# Mutational analysis of a minibinder against an ArsR-type helix-turn-helix protein

A largely nonpolar, helical surface with a few polar groups poses a problem of fit: a binder must cover its hydrocarbon without crowding it or leaving polar atoms buried and unpaired. Here that surface belongs to an HTH arsR-type domain-containing protein from Aquaspirillum sp. LM1, and the binder is a helical protein of 88 residues. All structures and changes in binding come from computation, not experiment.

Target sequence: MNHNIVMKMFAALGQDSRLSIYQLVVEAGAAGLSAGKIGEHLTIAQTTLSFHLKELVHSGLLQSRQHGKFVIYTANPAALQTAIAFLSGLGTAPPEK

Starting binder: SEEEFERMLERLFREAENGLSPTRRDLIRPMLEELKNDPELRRRVKRDFSRIAREFFPEINSEEEREIALRGFLVLMRLTRVELRERQ

Structure prediction before any mutation:
Amino acid sequence: MNHNIVMKMFAALGQDSRLSIYQLVVEAGAAGLSAGKIGEHLTIAQTTLSFHLKELVHSGLLQSRQHGKFVIYTANPAALQTAIAFLSGLGTAPPEK
Amino acid sequence: SEEEFERMLERLFREAENGLSPTRRDLIRPMLEELKNDPELRRRVKRDFSRIAREFFPEINSEEEREIALRGFLVLMRLTRVELRERQ
């Protein structure tokens, strides 16, 4: 198990803007969102957004794909599975009730 | 150290009271309430996070940077618990 990638996820999600971006893209589902749509929705300048998106992709939390001249971002389902495996090794269980 | 973890946690509690973003409020506040009300969970999280931070974040030398990582740790704990519940 690669603990380094999980640590990158912790660092990425600890910053307010990156957490908001991640949640917005998760809500968009498989269709994803372009950087322009993300910036418009969250009122984030594109230069700042580009930095945050690079961090989220490097952590594995987001994926990107080319769609024409636009880059589309989607949530990476493997990231959450990696986090589940890691936290299960720490003995954390789902909340009951 | 135990004192560093407690300082970071207290700061997070104060931030939660002062109006976290809606997203952080929904993801972080429930975990903070669990830690407040469950001393055994709090000790386990402190031990595991402190070990992880020491072993896997060698470039992180400030309490502020460790606090950011702690926030992310709590967010991921929340997200994994929700995912596991939905799969049942």
């Amino acid at each position: 198990m690669n603990h380094n990638i999980v640590m990158k996820m912790f660092a990425a999600l600890g910053q307010d803007s990156r957490l908001s971006i991640y949640q917005l893209v998760v809500e968009a589902g498989a269709a994803g969102l372009s950087a322009g749509k993300i910036g418009e929705h969250l009122t984030i300048a594109q230069t700042t957004l580009s930095f945050h998106l690079k961090e989220l992709v490097h952590s594995g939390l987001l994926q990107s794909r080319q769609h024409g001249k636009f880059v589309i971002y989607t949530a990476n389902p493997a990231a959450l599975q990696t986090a589940i495996a890691f936290l299960s090794g720490l003995g954390t269980a789902p909340p009951e009730k | 150290s135990e004192e560093e973890f407690e300082r970071m946690l207290e700061r997070l509690f104060r931030e939660a009271e002062n109006g976290l973003s809606p997203t952080r409020r929904d993801l972080i506040r429930p975990m903070l309430e669990e830690l407040k009300n469950d001393p055994e969970l709090r000790r386990r999280v402190k031990r595991d996070f402190s070990r992880i931070a020491r072993e896997f974040f060698p470039e992180i030398n400030s309490e502020e940077e460790r606090e950011i990582a702690l926030r992310g740790f709590l967010v991921l704990m929340r997200l994994t618990r929700v995912e596991l519940r939905e799969r049942q």

Mutations are always in the binder. Each variant is built on and compared with the reference, the best design so far, which is initially the starting binder.

## 1. R51E+R66I+E83H

E83 rests against target L80 and I84, while neither arginine makes a lasting contact. The variant is predicted to bind far more weakly, and no reliable complex emerges. Disturbed packing at 83 or altered charge within the binder could be responsible.

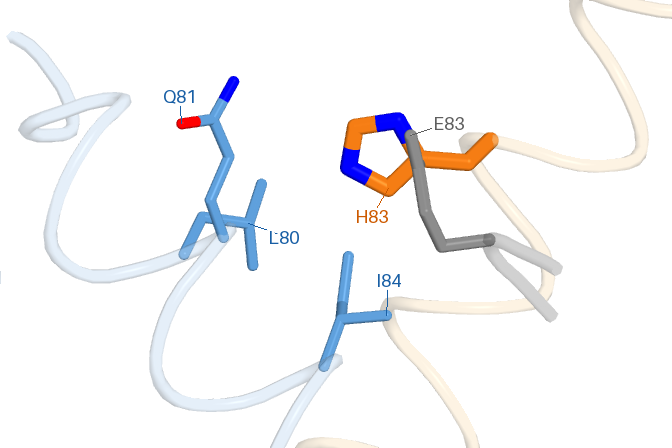
E83H near target L80, Q81 and I84, with the old side chain gray, the new one orange and target residues blue. The close-ups each come from a single predicted structure, whose polar contacts are dashed; only those that persist from model to model count as bonds in the text.

## 2. L27M+V75L+T80A

L27 touches target L19 and Q23, V75 meets target L13 and L19, and T80 lies against target A83, I84 and L87. These mutations are expected to reduce affinity sharply. The binding mode becomes uncertain, perhaps because they reshape several packed positions at once.

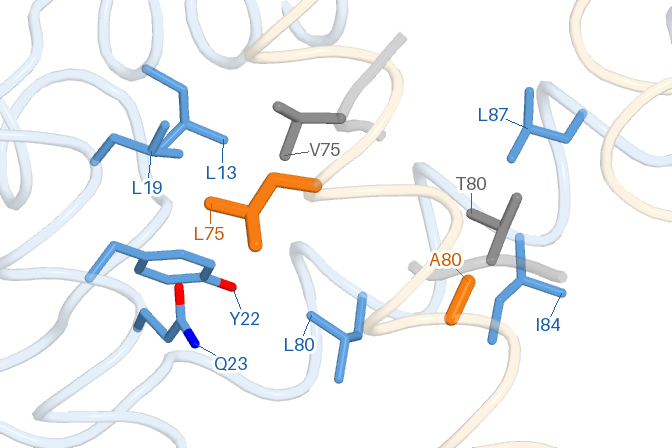
T80A and V75L with target L13, L19, I84 and L87.

## 3. D48E+R51E

Both positions lie in helix 3, where D48 contacts target L90 and R51 has no regular partner. Weaker binding is predicted. The helix becomes more acidic, but without a dependable model of the complex the cause remains open.

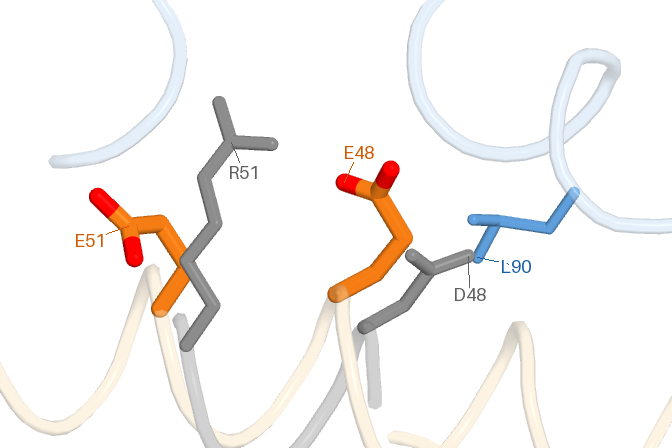
D48E and R51E with target L90.

## 4. R24M+R51E+F56Y

R24 forms a salt bridge with target D16, F56 lies against target H3 and M7, and R51 is free of the interface. The combination is expected to enhance affinity greatly and becomes the reference.

M24 packs against target G14 and L19, while binder S21 now meets D16. Y56 keeps the old ring contacts, reaches target N4 and hydrogen-bonds to H3. E51 makes no lasting contact. Nonpolar packing at 24 may outweigh an exposed salt bridge, and the tyrosine hydroxyl may help, but neither effect is isolated.

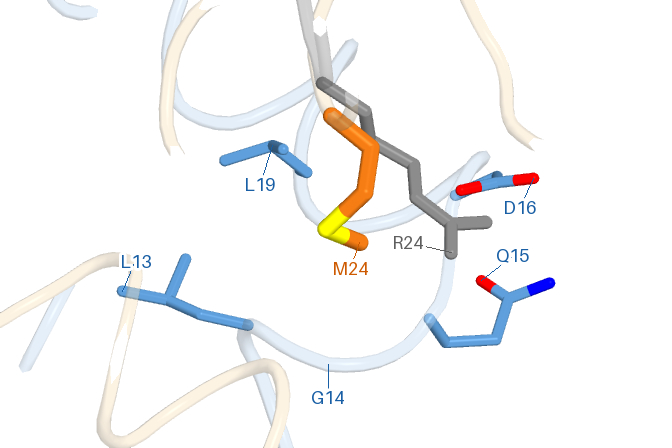
R24M with target G14, D16 and L19.

## 5. L27W+E55Q

L27 contacts target L19, and E55 only grazes target H3. The pair is expected to reduce affinity. W27 retains L19 and hydrogen-bonds to target Q23, but Q55 has no steady partner and binder S21 loses its hydrogen bond to target D16. The bulky indole may gain one polar interaction at the expense of another.

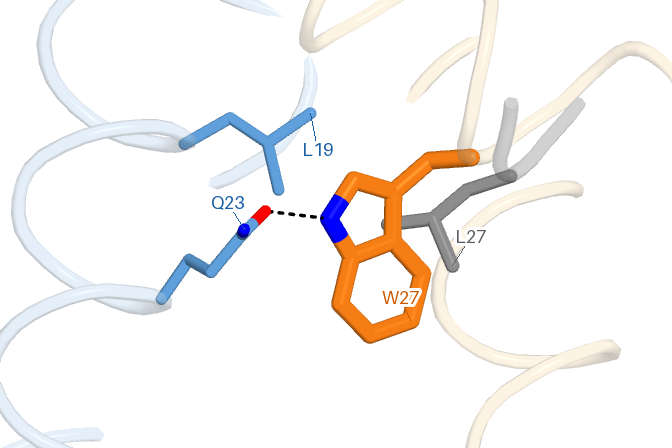
L27W beside target L19 and Q23.

## 6. T23Y+D48V

T23 sits against target L19, and D48 against target L90. This variant is predicted to bind more weakly. Y23 adds packing and a hydrogen bond with target Q23, V48 keeps L90, and binder Y56 gains target F86. However, binder S21 loses its bond to target D16, and binder T80 leaves target A83 and L87, suggesting that the new side chains unsettle the wider fit.

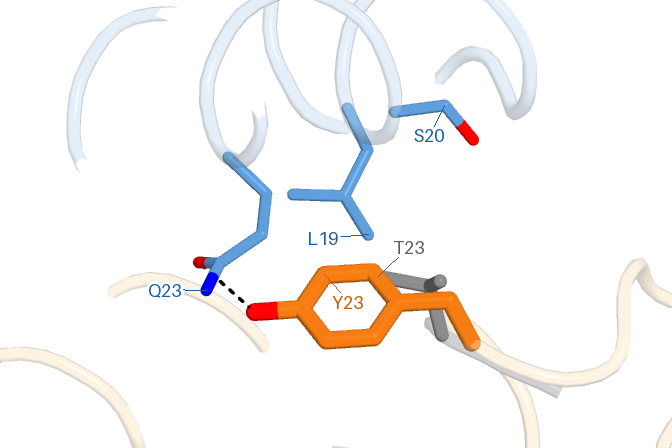
T23Y with target L19, S20 and Q23.

## 7. M24Q+R71Y+E83S

M24 covers target G14 and L19, R71 hydrogen-bonds to the G14 backbone, and E83 touches target L80 and I84. A large loss of affinity is predicted, with no well-defined complex. Glutamine brings an amide to a nonpolar contact and tyrosine is unlikely to reproduce arginine's backbone bond, so both are plausible causes, as is the shortened residue 83.

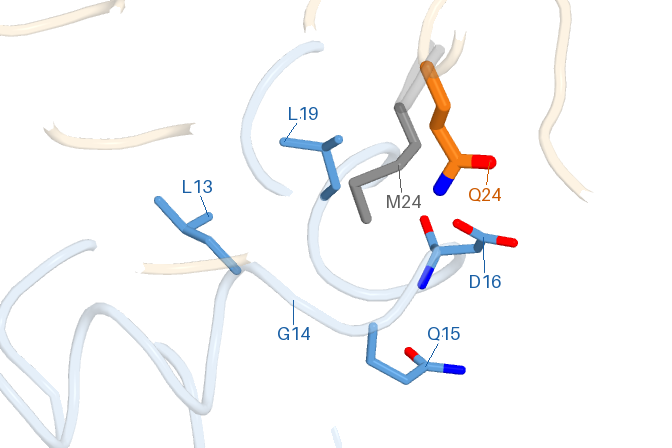
M24Q, laid onto the reference pose, with target G14, D16 and L19.

## 8. G72L+V75L

In helix 4, G72 lightly brushes target F10, L13 and G14, and V75 packs against target L13 and L19. The variant is predicted to bind much more weakly and cannot be placed with confidence. Glycine probably lets the helix approach closely, leaving little room for leucine. V75L also appears in variant 2, however, and could contribute to both losses.

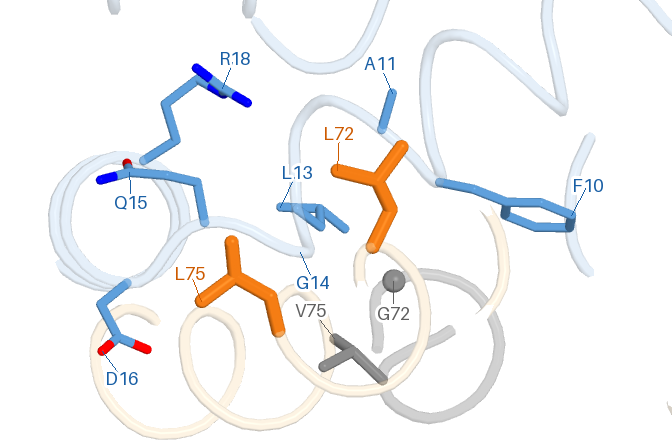
G72L and V75L, laid onto the reference pose, with target F10, L13 and G14.

## 9. L20T+L27W+R87Q

L20 skims target D16, L27 contacts target L19, and R87 hydrogen-bonds to target Q81. Together the mutations are expected to reduce affinity. T20 remains marginal, Q87 loses the Q81 bond, and W27 again bonds to target Q23. As in variant 5, tryptophan's added interaction brings no net benefit.

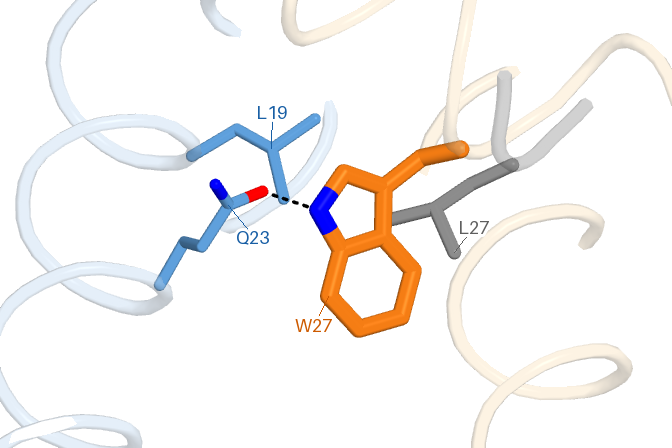
L27W with target L19 and Q23.

## 10. M24H+Y56T+T80I

M24 lies on target G14 and L19, Y56 spans target H3, N4 and M7, and T80 meets target A83, I84 and L87. Much weaker binding is predicted. H24 hydrogen-bonds to target D16 and the L13 backbone, but T56 retains only M7, I80 loses L87, and binder L84 leaves I84. The new polar bonds apparently cannot offset the lost packing.

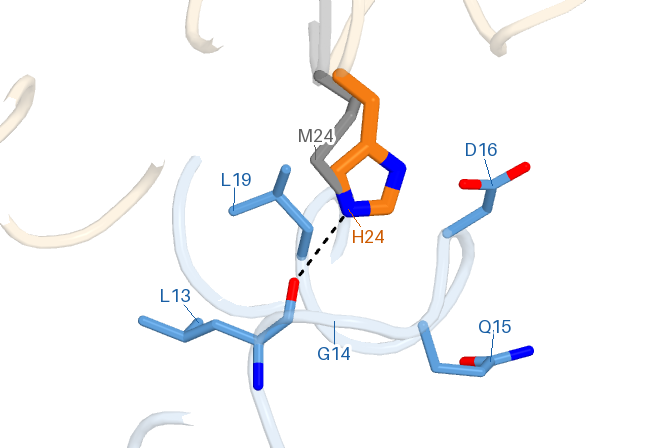
H24 from the M24H mutation, with target L13, Q15, D16 and L19.

## 11. Y56L+A69V+F73M

Y56 engages target H3, N4 and M7, A69 just reaches target M7, F10 and A11, and F73 packs against target F10 and L87. The set is expected to reduce affinity severely, and no credible pose results. Although the replacements are all nonpolar, they may lack the broad, flat surfaces that the aromatic rings supply.

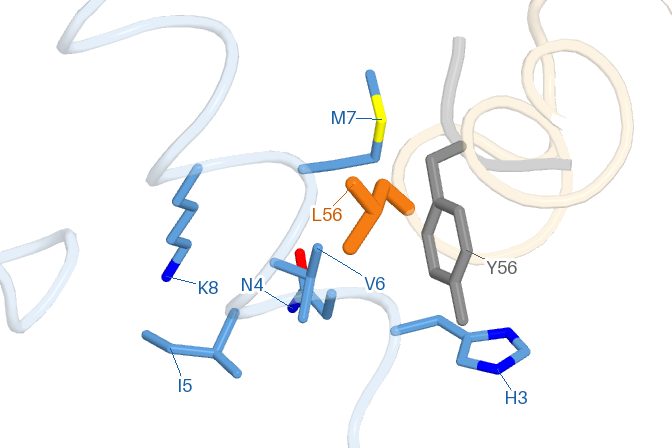
Y56L, laid onto the reference pose, with target H3, N4 and M7.

## 12. T23V+F57M+T80V

T23 touches target L19, F57 touches target M7, and T80 meets target A83, I84 and L87. Predicted affinity is essentially unchanged, and the reference stays. Both valines preserve the threonine contacts, M57 loses M7, and binder L76 gains A83. Valine closely matches threonine in shape, so the hydroxyls appear dispensable, unless opposing effects cancel.

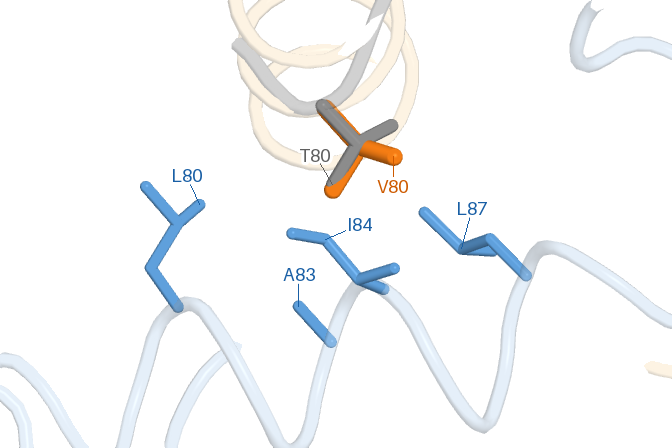
T80V with target A83, I84 and L87.

## 13. D48E+A69R

D48 contacts target L90, while the small A69 hardly reaches target M7, F10 and A11. The variant is predicted to bind more tightly and replaces the reference.

E48 keeps L90, and R69 packs against F10 and A11, probably through its aliphatic stem. Binder V82 gains target I84 and L87, as binder T80 releases target A83 and L87 and binder E83 releases target L80. Since D48E also occurs in variant 3, A69R is the more tempting explanation, but the backgrounds differ and it is never tested alone.

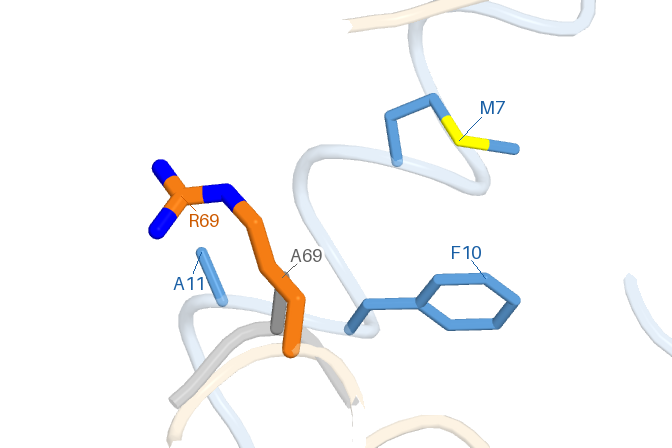
A69R with target M7, F10 and A11.

## 14. S21I+I52F+L79M

The S21 backbone hydrogen-bonds to target D16, I52 nestles among target M7, F10, F86 and L90, and L79 grazes target L13, Y22 and Q23. A drop in affinity is expected. M79 packs against Y22, but I21 lacks the hydrogen bond, binder M24 leaves D16, and F52 keeps only M7 and F10. A rigid ring may fit this recess less well than branched isoleucine.

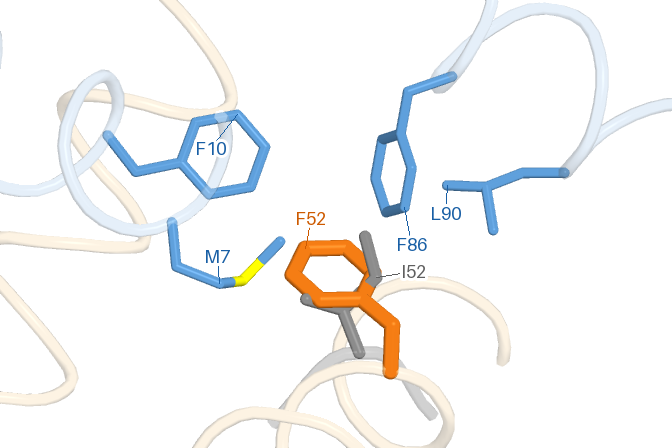
I52F among target M7, F10, F86 and L90.

## 15. M24K+F73V

M24 contacts target G14, D16 and L19, and F73 spans target F10, L87 and L90. The variant is predicted to bind far more weakly, with no trustworthy pose. Lysine could in principle pair with D16, but its charge would sit near nonpolar surface, and valine probably leaves a gap where the ring was.

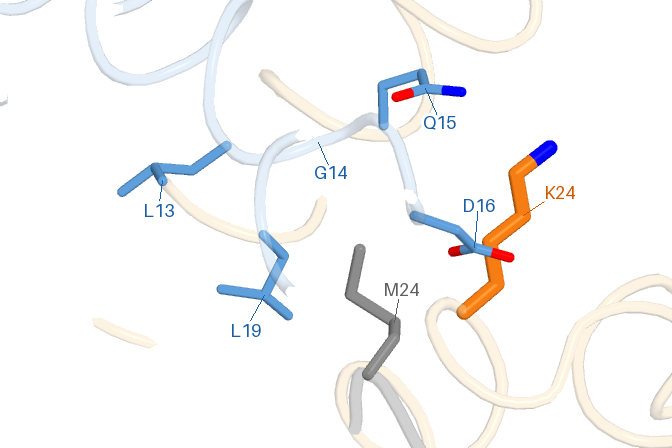
M24K, laid onto the reference pose, with target G14, D16 and L19.

## 16. M24L+Y56M+R69W

M24 touches target G14, D16 and L19. Y56 bonds to target H3 and packs against M7 and F86, and R69 lies on target F10 and A11. These mutations are expected to reduce affinity greatly.

The binder shifts. L24 retains only L19, M56 retains only M7, and W69 adds M7. Binder S21 and V82 lose interactions, while binder T80, E83 and L84 regain some. Hydrophobicity alone seems insufficient when side-chain shape changes.

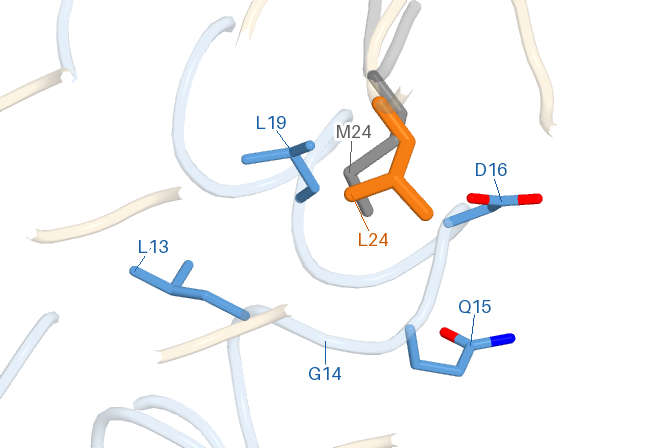
M24L with target G14, D16 and L19.

## 17. L27Y+E48Q+L84A

L27 rests on target L19, and both E48 and L84 contact target L90. Binding is predicted to weaken. Y27 hydrogen-bonds to target Q23, but Q48 scarcely reaches L90 and A84 disengages. Binder R69, M77 and V82 also lose contacts, although L76 gains target A83. Thinner coverage around L90 may explain the decline.

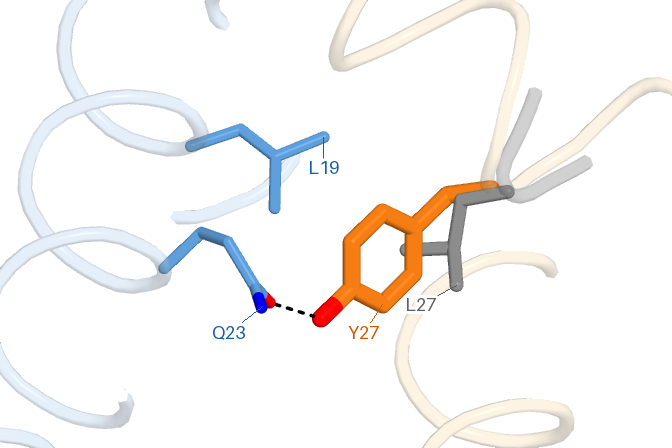
L27Y next to target L19 and Q23.

## 18. I68Q+F73S+L79M

I68 lies against target A11 and G14, F73 covers target F10, L87 and L90, and L79 brushes target L13, Y22 and Q23. The changes are expected to reduce affinity. Q68 hydrogen-bonds to the A11 backbone and M79 packs against Y22, but S73 keeps only F10. Binder I52 loses F10 and binder V82 loses target I84, consistent with a loosened hydrophobic centre.

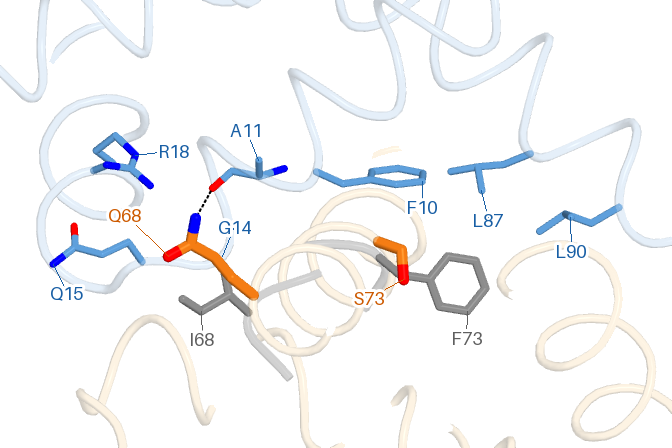
I68Q and F73S with target F10, A11, G14, L87 and L90.

## 19. L20M+L41F+E55R

L20 skims target D16, and neither L41 nor E55 has a steady target partner. The variant is predicted to bind more tightly and becomes the reference. M20 remains marginal, F41 and R55 make no lasting target contact, and binder Y56 loses its hydrogen bond to target H3. The contacts do not explain the gain, which might arise from packing or charge within the binder.

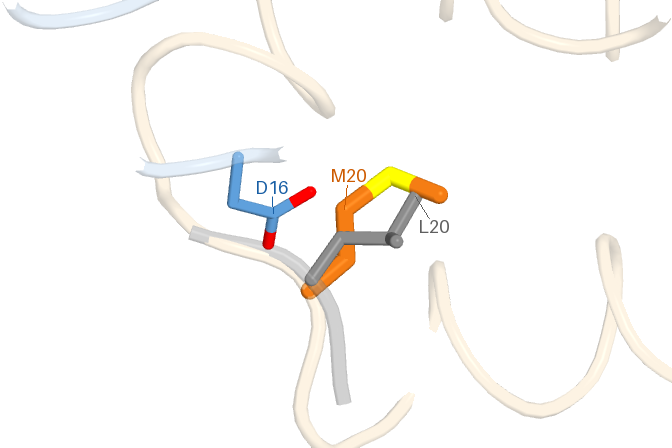
L20M near target D16.

## What the predictions favor at this site

Variant 19 is the best design overall and is predicted to bind far more tightly than the starting binder, with a confidently modelled interface. It carries L20M+R24M+L41F+D48E+R51E+E55R+F56Y+A69R.

Final binder: SEEEFERMLERLFREAENGMSPTMRDLIRPMLEELKNDPEFRRRVKREFSEIARRYFPEINSEEEREIRLRGFLVLMRLTRVELRERQ

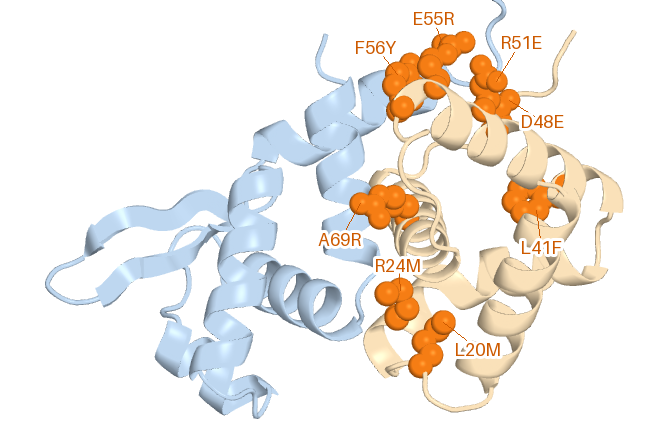
The final complex, with the target pale blue, the binder pale orange and side chains that differ from the start shown as orange spheres.

Because mutations are always combined, individual preferences are inferences. The predictions favor continuous, well-fitted nonpolar coverage of target M7, F10, L13, L19, I84, F86, L87 and L90. Binder helix 4 supplies much of it through I68, F73, V75, L76 and M77, with glycine at the close approach at 72 and a long side chain such as arginine at 69. Helix 3 adds branched I52 and an aromatic ring at 56, whose hydrogen bond to target H3 appears optional.

Around target G14, D16 and L19, the favored arrangement is flexible, uncharged methionine at binder position 24, with polar partners supplied by the binder's S21 backbone and R71. Compact threonine or valine suits binder positions 23 and 80.

The predictions disfavor replacing the rings at binder positions 56 and 73, enlarging 72 and 75, and introducing bulky aromatics at 23, 27 or 52. Added hydrogen bonds, including those to target Q23, do not appear to compensate for disturbed packing.